Student: The surface this nanobody covers is a helical, largely acidic face of a bacterial DUF1987 domain-containing protein.

The target sequence is: MDNLDITATETTPEIKFDFSNHHFLFGGESYPEHSDEFYRPILESIQQYSQNDSNEPATFVFKLTYFNSSSARVLMKLFELIDEMGENREINVEWHYHEEDDTMEEFGEDFSDDIENANFKLMSYSDD

The starting binder is: EVQLVESGGGLVQPGGSLRLSCAASGRTDSIRLMGWYRQAPGKGRELVAGITYKGGRTGYADSVKGRFTISRDNAKNTLYLQMNSLRPEDTAVYYCAFSTGPGPVGQAFEPDYWGQGTLVTVSS

Structure prediction before any mutation:
């Protein structure tokens, strides 16, 4: 699979998928006008990745600073795919949030409640 | 196809207490967030309290912290709001609201379902 590299915009996050190193990054803000259209190729690429015969651990890193309700619903669908993948291989999820951002911490806690088959870690950061 | 029915509103003196209930029926298997909103005359609708369906995490508006308690009984599909130390500024129509999407519990979310509201009047 060719790597997926989408540059962030004012309304859409940075997407950096390195399939050979099993590393998947989501960063920035997400409030696209049409969330399903923006995320469709992203979800399709992860679904295609999940069907490969690799048993290597995979890491999904979320460095989102804001997202709207439609993006949050897409994230629910994404975490379902990630959790399914974790039934048969090691999956690590890192949810990064600014230590003063209670809302982003709460979203991480909410999403982690959905995860049964992956190692979901909430990771605070500071401005330093 | 979720129906929400509130009860327990009424007239109460300042310092008094009320307990609101919200009975849910229909397809509740996809609910993730539940909450109480209120709307005072001449104001917009504001979140009072929220609770997650799974995990039971709660959050409150600053104006009600320490006085109001949200709770739920998922087996009975019922949401509650215990309101203590009521003040005249708590006078409002209180709405039960449910959402199928995630969201913070102490901030407004985008409900998919609303009840019809129950009036709470706090007056001497």

Tutor: The structures and outcomes we discuss are all computed predictions, untested by experiment. Numbering runs sequentially along each chain, without an antibody scheme, and every swap is in the binder.

Student: In CDR1, Arg32 rests against target Met76 and forms salt bridges with Asp110 and Asp114. Thr52 in CDR2 has no stable contact. Is predicted binding worse or better with Arg32→His + Thr52→His?

Tutor: Neither; it is about the same, so the start remains our working design. His32 keeps target Met76 and hydrogen-bonds to Asp110, which His52 also touches. These contacts may offset the lost salt bridges.

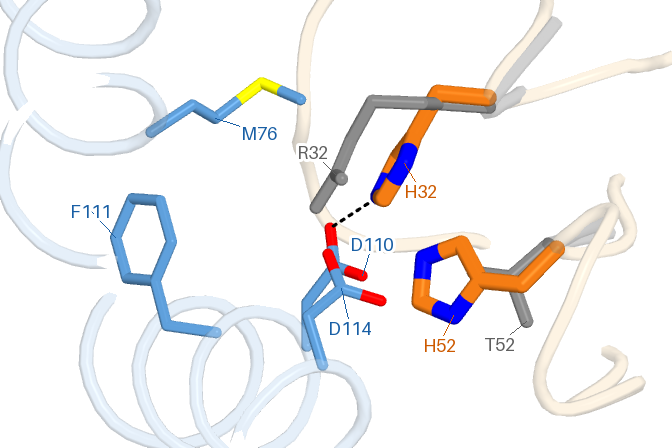
Arg32→His + Thr52→His, with old side chains gray, new ones orange, and target Met76, Asp110, Phe111 and Asp114 blue. Only one of the repeated predictions is pictured each time, with dashes for its possible hydrogen bonds; the description keeps to bonds found in a majority of the models.

Student: In CDR3, Thr100 and Gln107 hydrogen-bond to target Arg73 and Thr103 respectively, while Gly103 grazes target Phe107 and Asp110. Is Thr100→His + Gly103→Glu + Gln107→Gly beneficial, detrimental or neutral?

Tutor: Strongly detrimental in the prediction. No reliable binding pose emerges. A glutamate near target Asp110 could be crowded and repelled, but any of the swaps might be responsible.

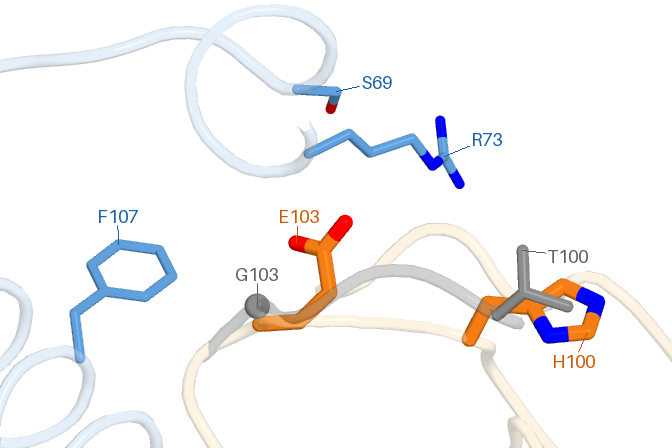
Gly103→Glu and Thr100→His with target Ser69, Arg73 and Phe107.

Student: In the same loop, Pro102 nestles against target Ala72, Met76, Phe107 and Phe111, and Pro104 against target Thr103 and Phe107. Would Pro102→Phe + Pro104→Val make the binder better?

Tutor: Probably not; it is predicted to be far worse and cannot be placed with confidence. The prolines plausibly supply both a compact nonpolar fit and a stiff loop.

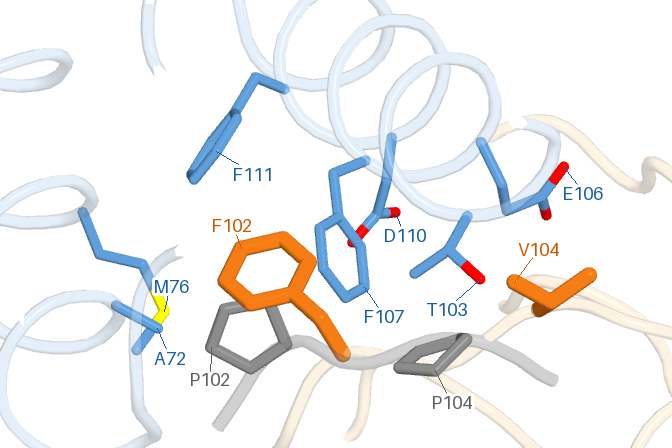
Pro102→Phe + Pro104→Val with target residues including Ala72, Met76, Phe107 and Phe111.

Student: Gly106 in CDR3 has no lasting contact, and Arg32 still pairs with target Asp110 and Asp114. Does Arg32→His + Gly106→Arg improve complementarity?

Tutor: Yes, predicted binding improves, and this becomes the working design. Arg106 forms a salt bridge with target Glu109, and both lies against target Glu106 and bonds to it through the backbone. His32 again hydrogen-bonds to target Asp110. A positive charge among glutamates is the likely benefit, although neither swap appears alone.

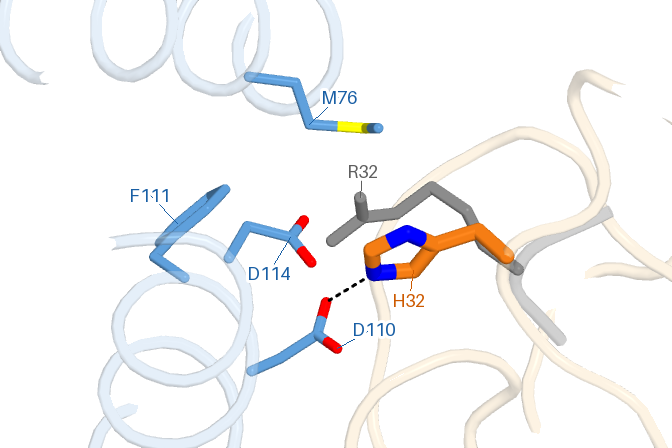
Arg32→His with target Met76, Asp110, Phe111 and Asp114.

Student: In CDR2, Thr52 now brushes target Asp110 and Asp113, and Lys54 pairs with target Glu116. Pro111 in CDR3 makes no regular contact. Should I prioritize Thr52→His + Lys54→Asn + Pro111→Ala?

Tutor: Yes; predicted binding rises, and all three swaps carry forward. The contacts don't explain why. His52 and Asn54 only skim the target's aspartates, Ala111 finds no partner, and binder Arg57 loses its contact with target Asp110.

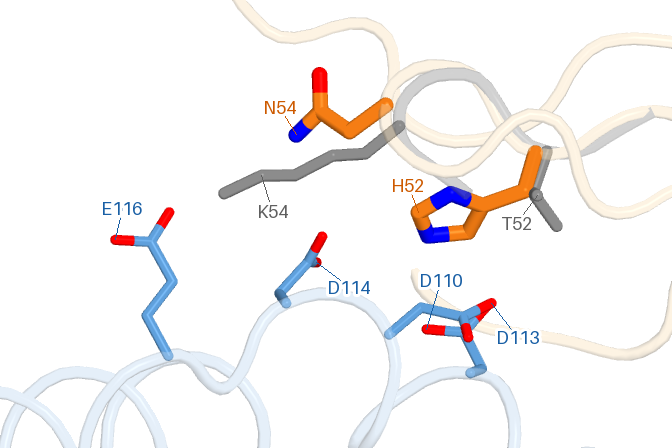
Lys54→Asn and Thr52→His with target Asp110, Asp113, Asp114 and Glu116.

Student: Leu33 in CDR1 lightly touches target Asp110, Gly101 in CDR3 grazes target Arg73 and Met76, and Arg106 pairs with target Glu106 and Glu109. Would the binder bind better or worse after Leu33→Tyr + Gly101→Asp + Arg106→Ser?

Tutor: Far worse, by prediction. The pose shifts. Asp101 gains a salt bridge to target Arg73, but Ser106 keeps only the backbone bond, Tyr33 has no stable partner, and His32 leaves target Asp110. The new charge pair apparently cannot repay those losses.

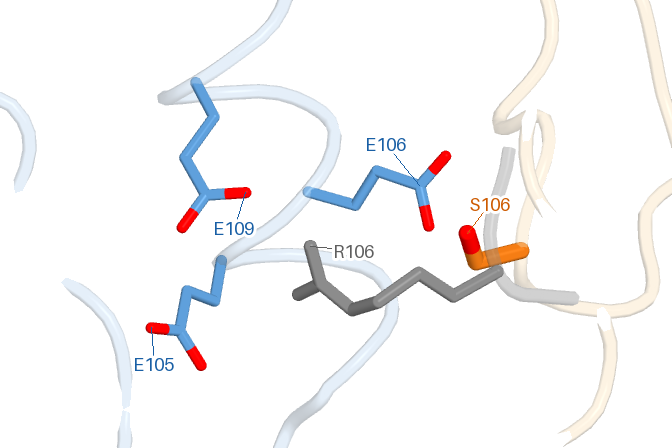
Arg106→Ser with target Glu105, Glu106 and Glu109.

Student: Arg57 in CDR2 forms salt bridges with target Glu109 and Asp113, while Leu33 sits at the edge of target Asp110. Is binding worse or better with Leu33→Asn + Arg57→Tyr?

Tutor: It is predicted to be much worse. Asn33 hydrogen-bonds to target Asp110, and Tyr57 to target Glu106 and Glu109, but those salt bridges vanish and Pro102 slips off target Phe107. Neutral hydrogen bonds may be poor substitutes for charge here, though losing the leucine could also matter.

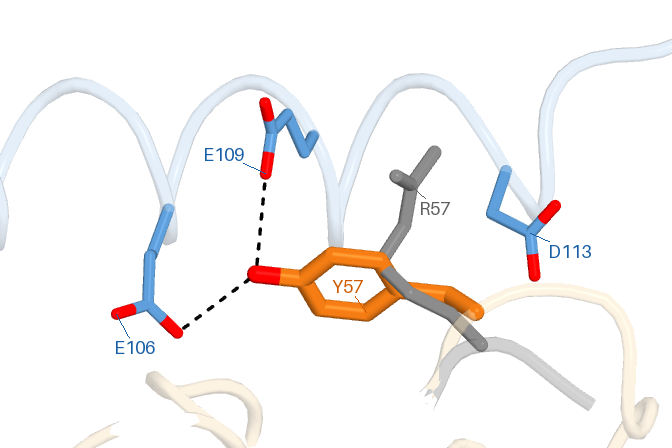
Arg57→Tyr with target Glu106, Glu109 and Asp113.

Student: Gly55 in CDR2 has no consistent contact. Which label fits Gly55→Ser: beneficial, detrimental or neutral?

Tutor: Beneficial, as modelled, and it joins the working design. Ser55 touches and hydrogen-bonds to target Asp113. His52 settles against that aspartate too, and Asn54 bonds to target Asp114. A small hydroxyl seems to suit this spot and help seat its neighbours.

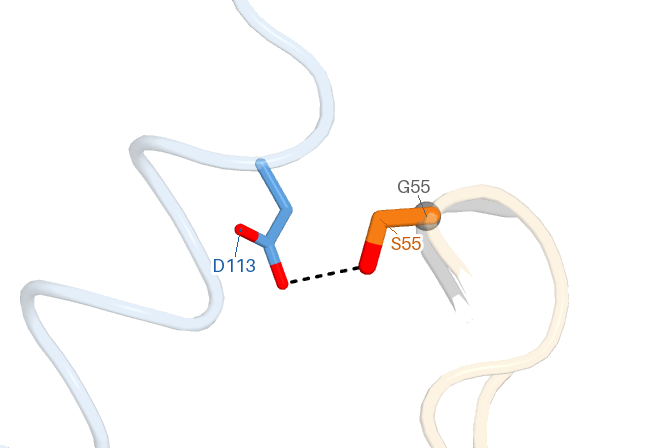
Gly55→Ser with target Asp113.

Student: Leu33 still only brushes target Asp110. Would Leu33→Thr make the binder better?

Tutor: Probably not; predicted binding is worse. Thr33 makes no lasting contact, His52 moves from target Asp113 to Asp110, and Asn54 loses its bond to target Asp114. The leucine may support CDR2 indirectly, which could also contribute to the earlier results with tyrosine and asparagine there.

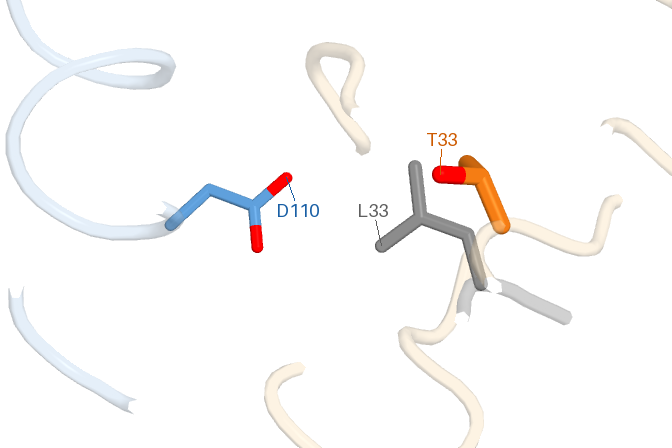
Leu33→Thr with target Asp110.

Student: Pro102 now lies among target Ala72, Arg73, Met76, Phe107, Asp110 and Phe111. The binder's Glu110, also in CDR3, hydrogen-bonds to target Ser69. Does Pro102→Met + Glu110→Leu improve complementarity?

Tutor: No, computed binding worsens sharply, leaving no trustworthy pose. Methionine lacks proline's rigid ring, and leucine's side chain cannot hydrogen-bond. Either could explain it.

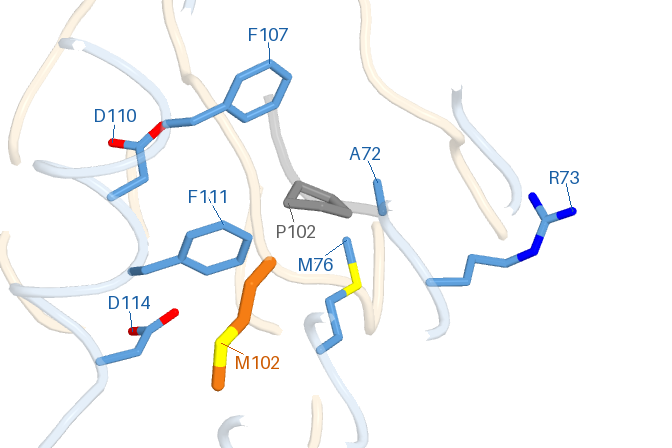
Pro102→Met with target residues including Ala72, Met76, Phe107 and Phe111.

Student: Arg106 pairs with target Glu105, Glu106 and Glu109, and Gln107 hydrogen-bonds to target Thr103 and Glu106. Should I prioritize Arg106→Glu + Gln107→Phe?

Tutor: No; expected binding falls. This mutant takes a different pose, with its new phenylalanine against target Phe67, Asn68, Ser69, Ala72 and Phe107. Its new glutamate lies near target Glu106 and Asp110, so repulsion and lost salt bridges probably outweigh the added packing.

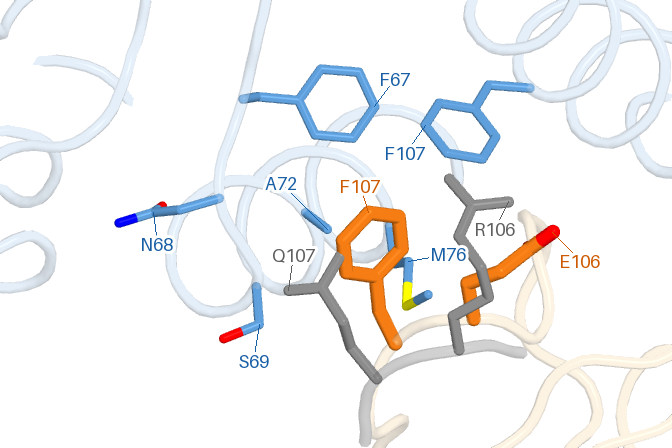
Arg106→Glu + Gln107→Phe, with the old binder overlaid on the new pose, beside target residues including Phe67, Ser69, Ala72 and Phe107.

Student: Gly101 skims target Arg73 and Met76, and Pro104 rests on target Glu106 and Phe107. Would the binder do better or worse after Gly101→Gln + Pro104→Tyr?

Tutor: Far worse, the prediction says. There is no dependable pose to inspect, but larger side chains may crowd the interface or disrupt a turn built from glycine and proline.

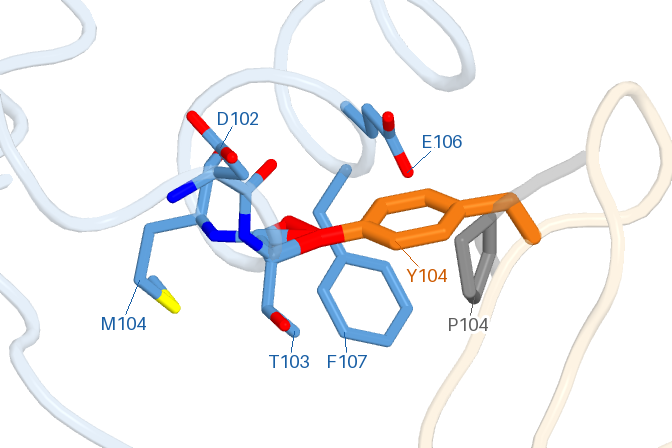
Pro104→Tyr with target Asp102, Thr103, Met104, Glu106 and Phe107.

Student: Asp112 in CDR3 forms a salt bridge with target Arg73. Is binding worse or better with Asp112→Asn?

Tutor: Neither; it is predicted to be about the same, and the working design keeps aspartate. Asn112 hydrogen-bonds to the same arginine, suggesting that a neutral polar partner is enough.

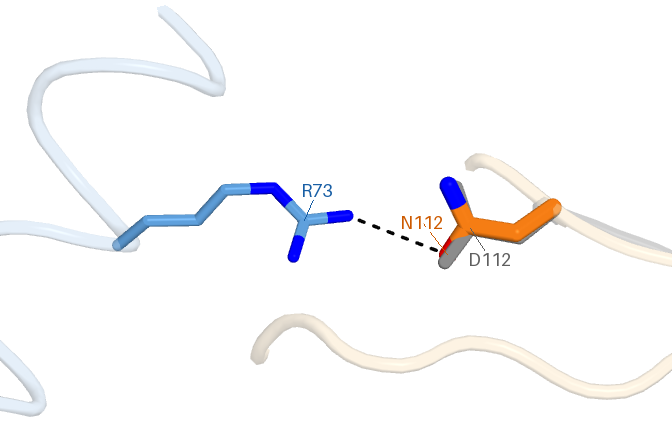
Asp112→Asn with target Arg73.

Student: Ser55 hydrogen-bonds to target Asp113, and the backbone of Gly103 to target Asp110. Is Ser55→Arg + Gly103→Phe beneficial, detrimental or neutral?

Tutor: Heavily detrimental to predicted binding. Arg55 still touches target Asp113 and bonds to its backbone. Phe103 reaches target Ser69 and Arg73, but both it and His32 lose their bonds to target Asp110. Together with the earlier glutamate, this hints that position 103 tolerates little bulk, though neither mutant isolates it.

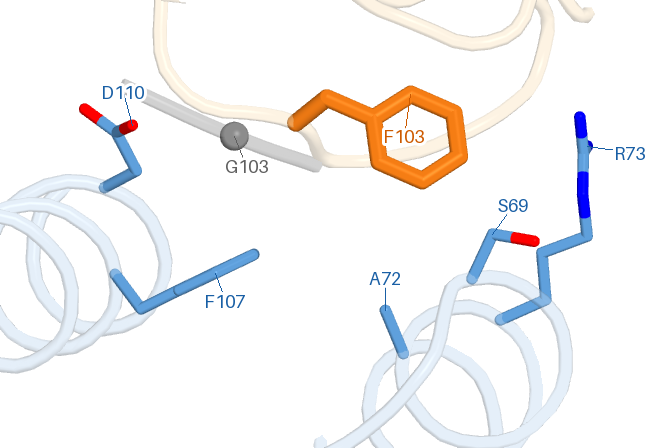
Gly103→Phe with target Ser69, Ala72, Arg73, Phe107 and Asp110.

Student: Val105 and Arg106 both bond to target Glu106 through their backbones, and the arginine also pairs with the target's glutamate cluster. Would Val105→Asn + Arg106→Tyr make the binder better?

Tutor: Probably not; modelled binding is far worse. Neither new residue holds on to the target, Pro102 loses target Phe107, and Gln107 loses its bond to target Glu106. Removing the charged anchor may loosen the whole loop, with the valine swap possibly contributing.

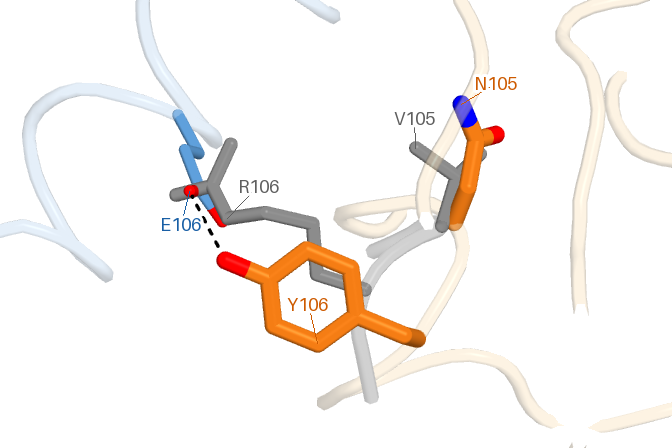
Val105→Asn + Arg106→Tyr beside target Glu106, with the old binder overlaid on the new pose.

Student: Which design comes out best overall?

Tutor: The one carrying Arg32→His + Thr52→His + Lys54→Asn + Gly55→Ser + Gly106→Arg + Pro111→Ala. It is predicted to bind far better than the start, with a confidently modelled interface.

Its sequence is: EVQLVESGGGLVQPGGSLRLSCAASGRTDSIHLMGWYRQAPGKGRELVAGIHYNSGRTGYADSVKGRFTISRDNAKNTLYLQMNSLRPEDTAVYYCAFSTGPGPVRQAFEADYWGQGTLVTVSS

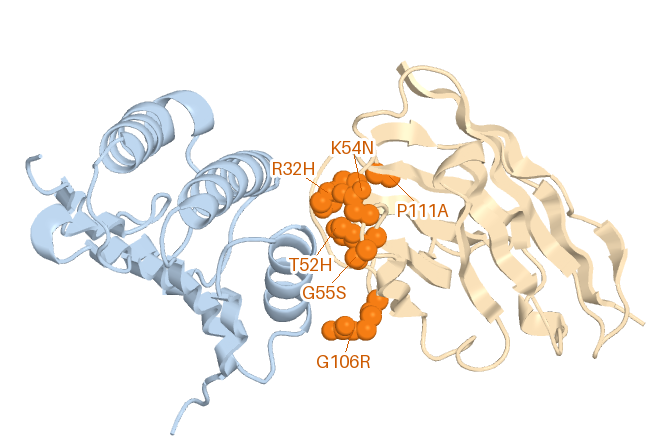
The final complex, with the target pale blue, the binder pale orange and side chains that differ from the start as orange spheres.

Student: So what does this target want from a binder?

Tutor: The predictions favor a compact CDR3 turn, with Pro102 on the nonpolar patch of target Ala72, Met76, Phe107 and Phe111, Pro104 alongside, and glycines at binder positions 101 and 103. They favor positive side chains facing the acidic helix: Arg106 for target Glu105, Glu106 and Glu109, and Arg57 for target Glu109 and Asp113.

Hydrogen bonds surround that core. His32, Asn54 and Ser55 meet target Asp110, Asp114 and Asp113 respectively, and Ser55 is the only gain traced to a single swap. The binder's Thr100, Gln107 and Glu110 add polar contacts, and either aspartate or asparagine at 112 serves target Arg73.

The predictions argue against replacing Leu33, despite its slight contact. They also disfavor adding bulk to the turn and trading either arginine for a neutral or acidic residue, though those lessons rest on combined swaps.